Shaping a nanobody to a cyanobacterial toxin

A surface that mixes exposed nonpolar side chains with charged ones sets a binder two tasks at once: it must cover the nonpolar atoms closely, and it must leave each nearby charge with either water or a partner. The site considered here, on the cytotoxic translational repressor of a toxin-antitoxin stability system from Cyanophyceae, is such a surface. It is mostly helical, and the binder is a nanobody of 115 residues.

Target sequence: MTGSTPFSIEKSDNFQRSFKKLAKFHGTGFVELVAQVLEDLLENQYPQNSRQEPLPGKIRLPEEWTFHKLELRFSKGASGQIRLMYLVNANTYTIKLVWIYSHEQFTKRPADADLKSVIQEILDC

Starting nanobody: QLQLVESGGGLVQAGGSMRLSCAASRNIDFDDTGWHRQAPGKQRELVAKIEDGKIEYADSVKGRFTISRDNTKNTVYLQMNSLKVEDTAVYYCAATFFAAGFPYWGQGTQVTVSS

Predicted structure:
């Protein structure tokens, strides 16, 4: 792949569980959307529809890691307003998927205590 | 929607070799992929799979078959060596995105091993 970056994407147990819930609700069209989004993230880790996301609570990431939220619209209404949370390490060319959810599940985002626990598990910190 | 197209099947004599290919209509970097087969009058069975980078084989094909994947070509391969008559079956390619419970199947390719 001559045009691709050396980046890799790693799933987490939490991401897989959260993805399965949305895939069951939305069906195969959602699966294909996410597949394309992940391919796009390999090429551009910071697309215009993504932003650096505030960390939960008092957690500190190792300096090489940053936390991001990508915004997607799959369909009308809160259930179609999708958010993908991920971590990027530009030094090791690694993306770690944290959570994917709809605004029907969480008005803004998952609770800080849950986000903190998930991020600490993913980074072993 | 992901489409999978198998090719490379046909007639081969026992002891021979054959390579199957499975072309995917989109990138399969994040899919678990594999091969299944169904002999006449039998249920479909797993032959080989690549899941999270780990390769597994059915006991009946270990040491004779090799699964591989070329992500730059969106293609999964099954190299079949030392073929036996009991390997005669329709071979199906399968893919599942992040094990999400939506397996995609190809239409299958016939492999016939004659003695």
């Amino acid at each position: 792949m001559t045009g691709s970056t050396p980046f890799s994407i790693e799933k987490s147990d939490n991401f897989q569980r959260s993805f399965k819930k949305l895939a069951k609700f939305h069906g195969t069209g959602f699966v294909e959307l996410v597949a394309q989004v992940l391919e796009d993230l390999l090429e551009n880790q910071y697309p215009q529809n993504s932003r650096q996301e505030p960390l939960p609570g008092k957690i500190r990431l190792p300096e090489e890691w940053t936390f991001h939220k990508l915004e997607l619209r799959f369909s009308k209404g809160a259930s179609g307003q999708i958010r993908l949370m991920y971590l990027v390490n530009a030094n090791t060319y690694t993306i770690k998927l944290v959570w994917i959810y709809s605004h029907e599940q969480f008005t803004k985002r998952p609770a800080d205590a849950d986000l903190k626990s998930v991020i600490q598990e993913i980074l072993d910190c | 929607q992901l489409q999978l197209v198998e090719s490379g099947g046909g007639l081969v004599q026992a002891g021979g070799s054959m390579r199957l290919s499975c072309a995917a209509s989109r990138n399969i970097d994040f899919d678990d992929t594999g091969w299944h087969r169904q002999a006449p009058g039998k249920q479909r069975e797993l032959v080989a799979k690549i899941e999270d980078g780990k390769i597994e084989y059915a006991d009946s094909v270990k040491g004779r078959f090799t699964i591989s994947r070329d992500n730059t070509k969106n293609t999964v391969y099954l190299q079949m060596n030392s073929l036996k008559v009991e390997d005669t079956a329709v071979y199906y390619c399968a893919a599942t995105f992040f094990a999400a419970g939506f397996p995609y199947w190809g239409q299958g390719t016939q492999v016939t091993v004659s003695s």

All structures, and the direction of every change in binding, are computational predictions that no measurement has confirmed. Residues are numbered sequentially along each chain, not by an antibody scheme.

In the starting model, the binder's CDR3 lays F97, F98, A100 and F102 across a patch that includes target F15, F19, V31, V34, A35 and L38. From CDR1, F30 rests on target I9, L38 and E39, R26 forms a salt bridge with target E32, and N27 and D29 lie near target E39. In CDR2, D52 pairs with target K11. Each mutant is compared with the parent sequence, meaning the best design so far, and every substitution is in the binder.

The first mutant carries N27R, at a CDR1 asparagine that packs against target E39. The predicted effect is positive, and this becomes the parent sequence. The arginine touches the same glutamate without a salt bridge, so the contacts alone do not explain the gain. A positive charge may simply suit this acidic stretch of helix.

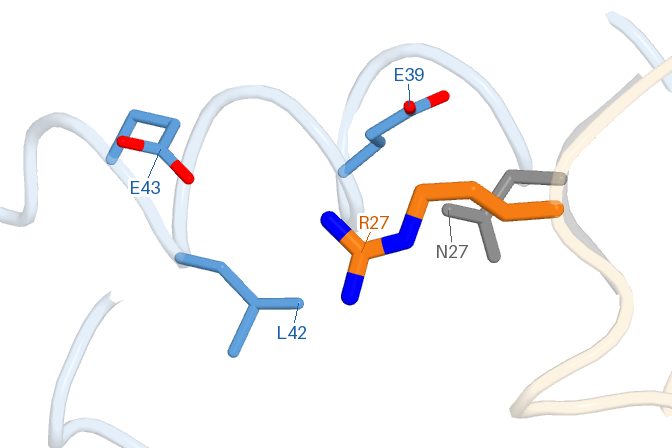
N27R beside target E39, L42 and E43, with the old side chain in gray, the new one in orange and target residues in blue. These views use one predicted model apiece and draw its polar contacts as dashes; the text goes by what most predictions agree on, which may be fewer bonds.

F30L replaces a CDR1 ring that, in this parent, lies on target I9, L38 and L42. The substitution is predicted to impair binding and is not kept. Leucine reaches the same three residues, but perhaps fills the space between them less fully in this setting.

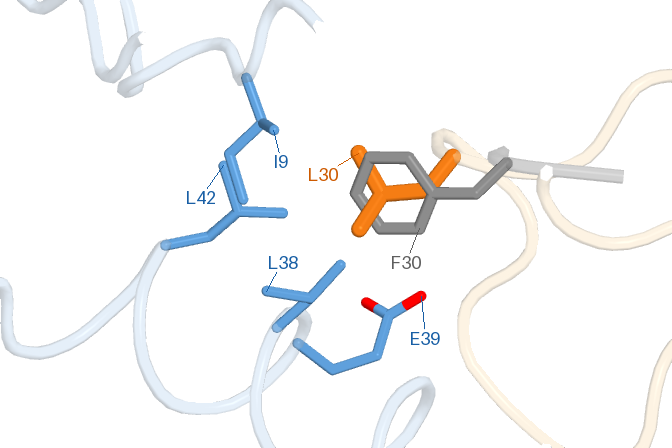
F30L among target I9, L38, E39 and L42.

The next mutant combines F30L with E51S, at a CDR2 glutamate that has no stable contact with the target. The modelled interface deteriorates. L30 touches target I9 and L38 but no longer L42, while S51 makes no lasting contact. A new hydrogen bond from the backbone of binder L2 to target E32 apparently does not make up for the reduced packing.

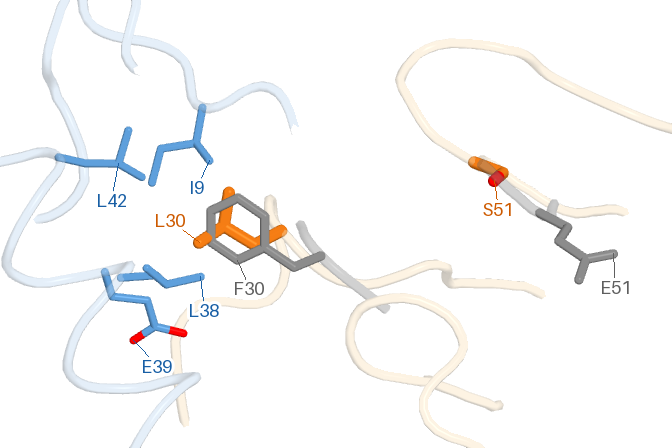
The F30L, E51S mutant, with target I9, L38, E39 and L42.

A99L and A100T enlarge two CDR3 alanines, of which the first grazes target Q16 and K20 and the second sits on target F19. The pair is predicted to be severely damaging. No reliable bound arrangement emerges, so crowding of the loop is only a possible cause.

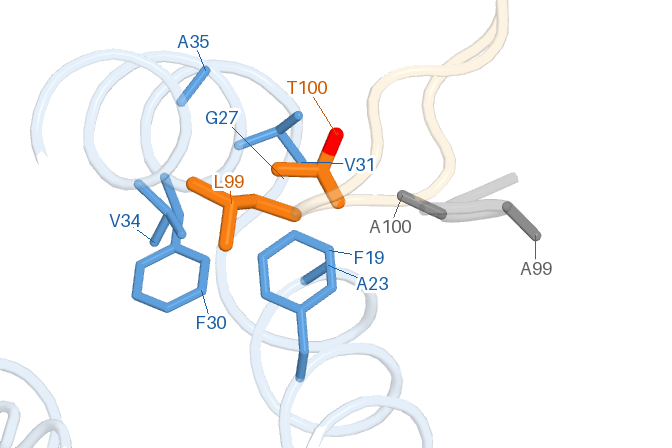
A99L and A100T laid onto the parent's pose, near target F19, A23, V31 and V34.

A99L is then made alone, at the same alanine beside target Q16 and K20. The predicted effect is negative, though less so than for the pair. The leucine only brushes Q16, which suggests that it adds nonpolar surface without finding a place to bury it in this parent.

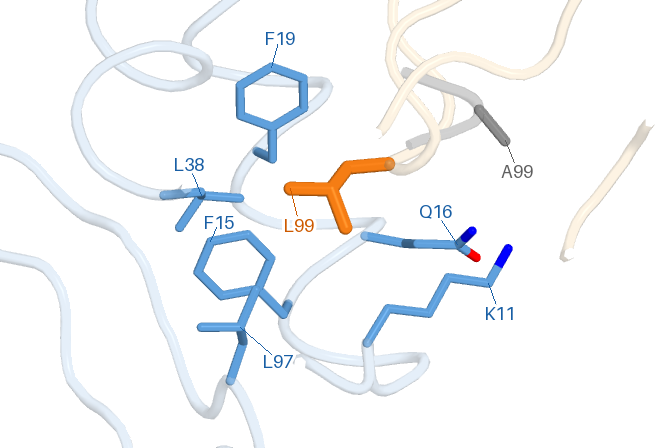
A99L with the old binder laid onto the new pose, near target K11, F15, Q16 and F19.

R27H changes the arginine on target E39, and F98L accompanies it, shrinking a CDR3 residue surrounded by target K11, F15, F19, L38 and L97. Predicted binding is greatly impaired, and the nanobody cannot be placed with confidence. Loss of so well enclosed a ring is a plausible cause, but its effect cannot be separated from that of R27H.

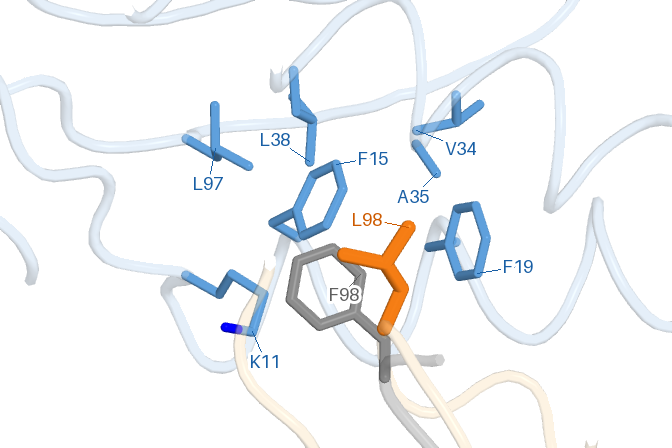
F98L among target K11, F15, F19, L38 and L97.

A100V puts a branched side chain where alanine meets target F19. The modelled interface deteriorates. Valine keeps that contact and adds target K20, but binder F102 loses its packing against target A23. The extra bulk may disturb the seating of the rest of the loop.

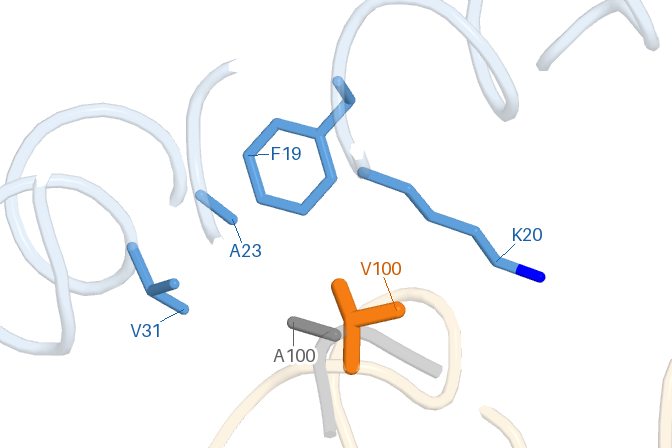
A100V beside target F19, K20, A23 and V31.

F97L and A99I come together in CDR3, where F97 covers target F19, V31, V34, A35 and L38, and A99 skims Q16 and K20. The predicted effect is strongly negative, with no dependable model of the complex. Leucine may be unable to span the surface that the ring covers, although the isoleucine could also be responsible.

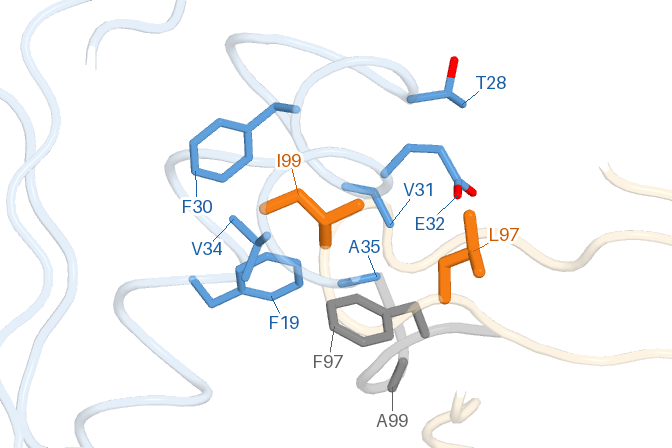
F97L and A99I laid onto the parent's pose, with target F19, V31, V34 and A35.

In CDR1, R26Q removes a charged side chain lying against target A35, while F30L again alters the contact with target I9, L38 and L42. The combination is predicted to be highly damaging, and its position on the target is uncertain. Because it fares worse than F30L alone, the arginine probably contributes, perhaps through attraction to nearby target E32.

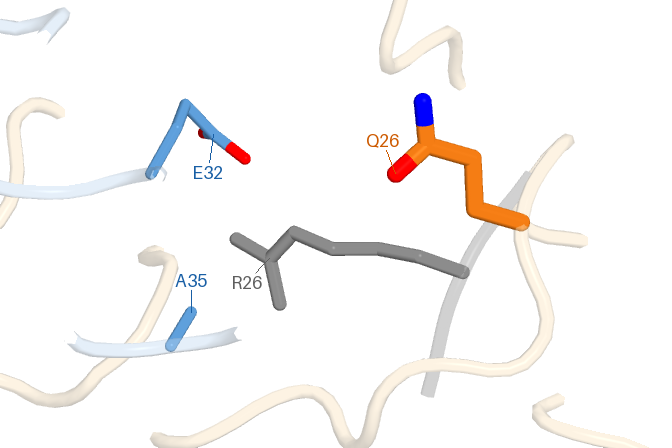
R26Q laid onto the parent's pose, next to target E32 and A35.

R26G and F30I change the same two residues, with the same original contacts. Here too predicted binding is sharply impaired, and no trustworthy complex results. Glycine may loosen the loop and isoleucine may fit poorly in place of the ring, but neither is tested alone. The parent sequence still carries only N27R.

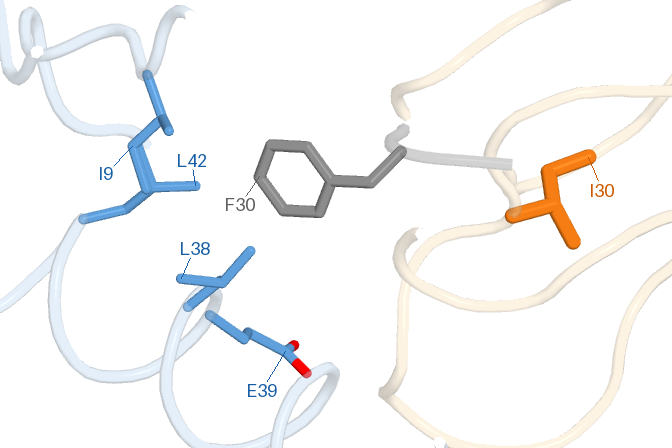
F30I laid onto the parent's pose, among target I9, L38, E39 and L42.

D29R and T33V alter two CDR1 residues that make no persistent contact in the parent. The modelled interface improves, and both are carried forward. R29 packs against target E39 and L42 and forms a salt bridge with E39, whereas V33 stays out of contact. Binder Q1 also gains a hydrogen bond to target T28, and binder R26 and F30 gain packing against target E32 and E39, respectively. Reversing a negative charge beside an acidic helix is the likeliest explanation, though an indirect effect of V33 cannot be excluded.

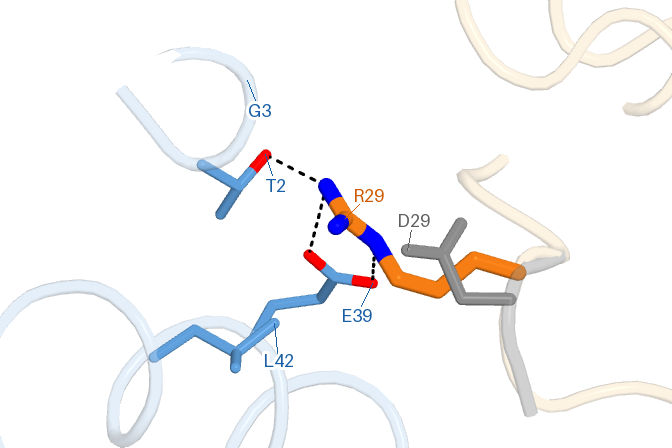
D29R with target T2, G3, E39 and L42.

The next mutant combines F30L, K54G and A99L. Beforehand, F30 touches target I9, L38, E39 and L42, K54 in CDR2 has no regular partner, and A99 only just reaches target Q16 and K20. The set is predicted to be advantageous, and all three enter the parent sequence.

L30 keeps the ring's neighbors and adds a backbone hydrogen bond to target E39. L99 now nestles against target K11, F15 and F19, with its backbone bonded to Q16. Binder R27 gains a salt bridge to target D40, and R29 gains hydrogen bonds to the backbone of target G3 and, through its own backbone, to E39. In exchange, binder D52, F97 and F98 lose target K11, V31 and F15, respectively. Each leucine is unfavorable alone in the earlier parent, so context appears to matter. The loops may settle differently with both present, with G54, or with the inherited R29 and V33.

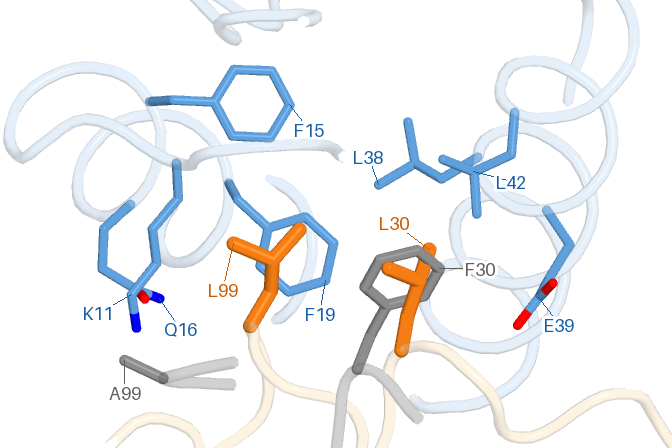
F30L and A99L with target K11, F15, Q16, F19, L38, E39 and L42.

R27N and L30F restore two starting residues, and F98K joins them. In the parent, R27 pairs with target D40, L30 lies among target I9, L38, E39 and L42, and F98 contacts target I9, K11 and L38. The modelled interface deteriorates markedly. F30 retains the packing, but N27 and K98 make only glancing contacts, and R29 loses its hydrogen bonds to target G3 and E39 and a salt bridge to E43. Lysine seems ill suited to a nonpolar site beside target K11, though the reversions may share the blame.

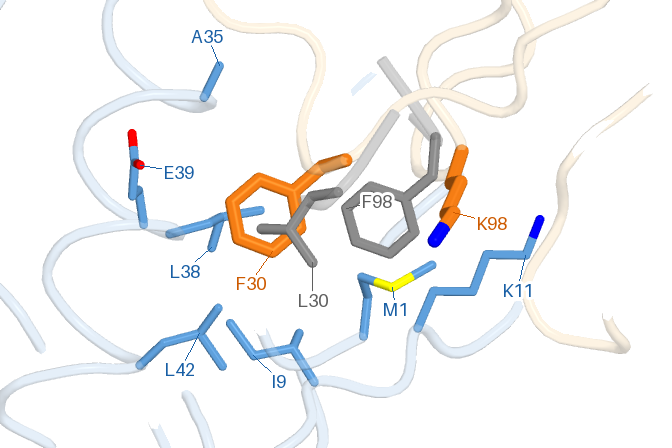
L30F and F98K with target I9, K11, L38, E39 and L42.

F97Y adds a hydroxyl to the ring on target F19, V34 and A35, while L99E puts a charge where leucine meets target K11, F15 and F19. The predicted effect is large and negative. Tyrosine still packs broadly, but E99 merely grazes target Q16 and K20, and binder R29 loses hydrogen bonds. The cost of burying a carboxylate against aromatic rings may explain this, although the hydroxyl could also contribute.

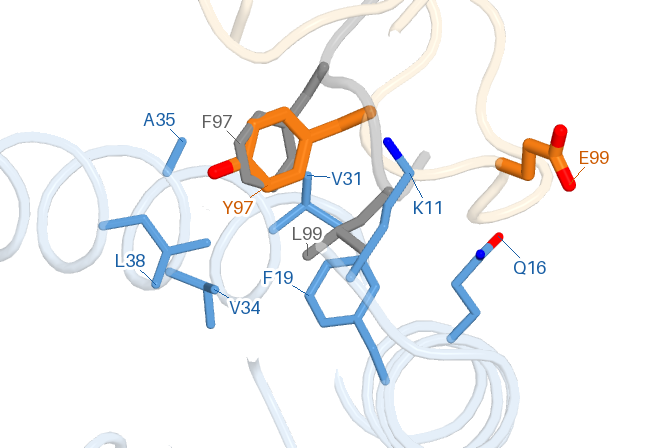
F97Y and L99E with target K11, Q16, F19, V34 and A35.

R26N removes the arginine that pairs with target E32 and touches A35, and L99D replaces the leucine on target K11, F15 and F19. This mutant is predicted to impair binding severely. The nanobody shifts, bringing N26 against target E39 and D99 into a salt bridge with target K20. Binder R27 trades target D40 for E43, and binder D31 pairs with target K11. New ion pairs apparently cannot replace the original arrangement.

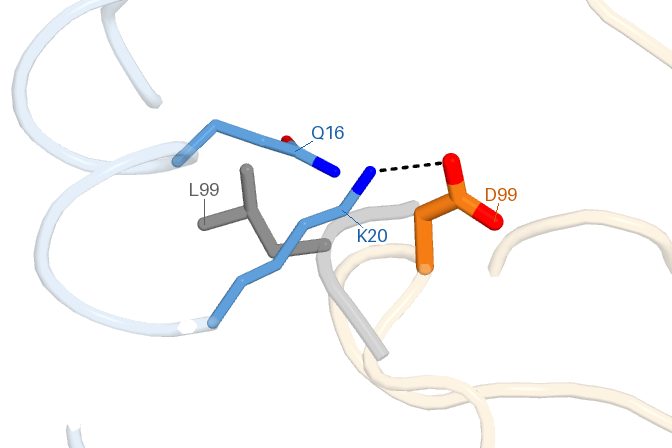
L99D with the old binder laid onto the new pose, beside target Q16 and K20.

R27N and L30F, which alter the CDR1 contacts around target E39, are next combined with F97D, at the ring on target F19, V34 and A35. The three are predicted to be very damaging, and no convincing bound structure is found. Aspartate would be a poor match for that nonpolar surface, but it is not isolated here.

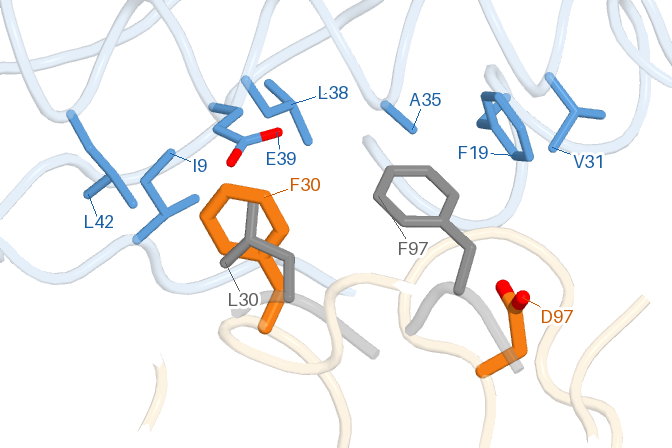
L30F and F97D with target I9, F19, A35, L38 and L42.

D32P in CDR1 and E56D in CDR2 change residues without steady contacts, and A100T changes one lightly touching target F19 and V31. The set is predicted to be tolerated, with no clear gain or loss, so the parent sequence stays. P32 and D56 remain off the interface, and T100 keeps the light contacts. Changes elsewhere may cancel out: binder R27 gains hydrogen bonds to target Q36, while R29 loses its salt bridge to target E39 and binder D31 approaches that like charge.

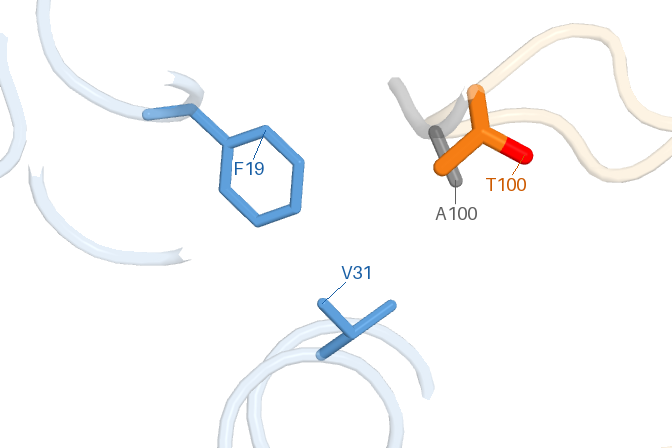
A100T beside target F19 and V31.

R26K, F97Y and F102S together alter the salt bridge to target E32, the ring on target F19, V34 and A35, and the CDR3 ring on target T28. The predicted effect is strongly negative. With no reliable placement, the cause cannot be assigned, although both CDR3 substitutions make contacting side chains more polar.

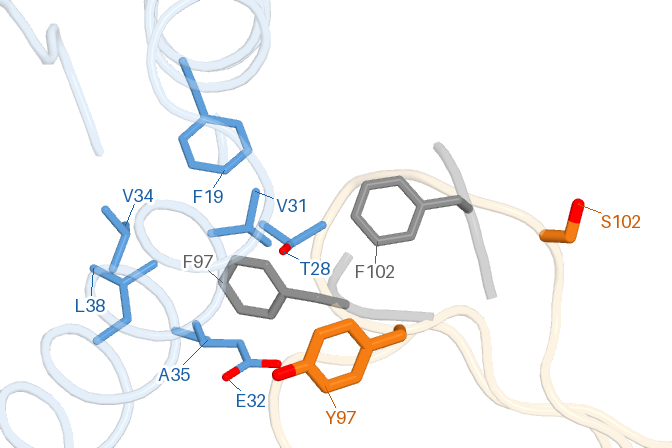
F97Y and F102S with target F19, T28, V31, V34 and A35.

R27N and F97D are then paired with L30 left in place, removing the partner of target D40 and the ring on target F19, V34 and A35. The modelled interface deteriorates greatly. N27 still touches target E39, but D97 has no lasting contact, and the nanobody shifts so that L99 meets target V34, A35 and L38. Binder R26 also loses its salt bridge to target E32. The leucine seems to take over a surface that the aspartate cannot occupy, at the expense of CDR1 contacts.

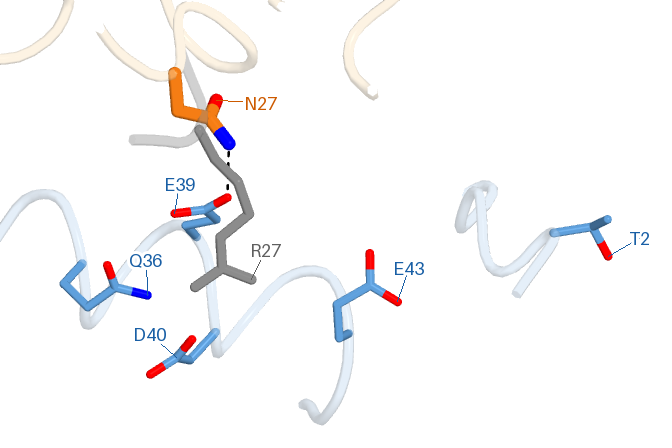
R27N near target Q36, E39, D40 and E43.

The best design overall carries N27R, D29R, F30L, T33V, K54G and A99L. It is predicted to bind far better than the starting nanobody, and its interface is modelled with confidence.

Final sequence: QLQLVESGGGLVQAGGSMRLSCAASRRIRLDDVGWHRQAPGKQRELVAKIEDGGIEYADSVKGRFTISRDNTKNTVYLQMNSLKVEDTAVYYCAATFFLAGFPYWGQGTQVTVSS

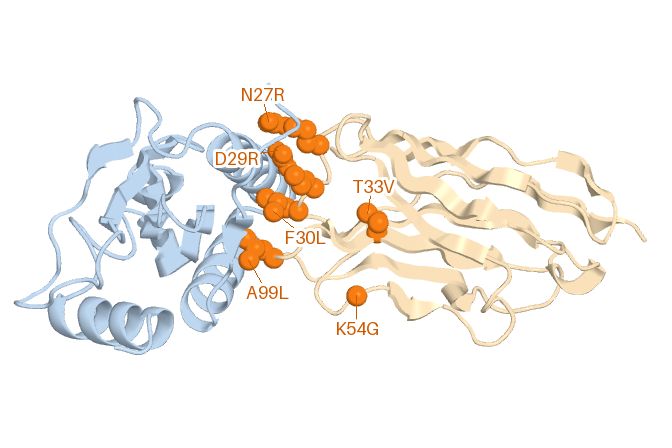
The final complex, with the target in pale blue, the binder in pale orange and the side chains that differ from the start as orange spheres.

For this target, the predictions favor a nonpolar center with positive charge along its acidic edge. Binder F97, F98 and L99 cover the patch around target F15, F19, V34, A35 and L38, and a nonpolar residue at position 30 covers target I9 and L42. Arginines at 26, 27 and 29 meet target E32, D40, E39 and E43, while binder Q1, F102 and Y104 add contacts at target T28 and E32.

The leucines at 30 and 99 are favored only in combination with other substitutions, and nothing tried at 100 improves on alanine. The predictions argue against charges at 97 to 99, and against giving up R26 or the phenylalanines at 97 and 98, although that evidence comes from mutants with several substitutions at once.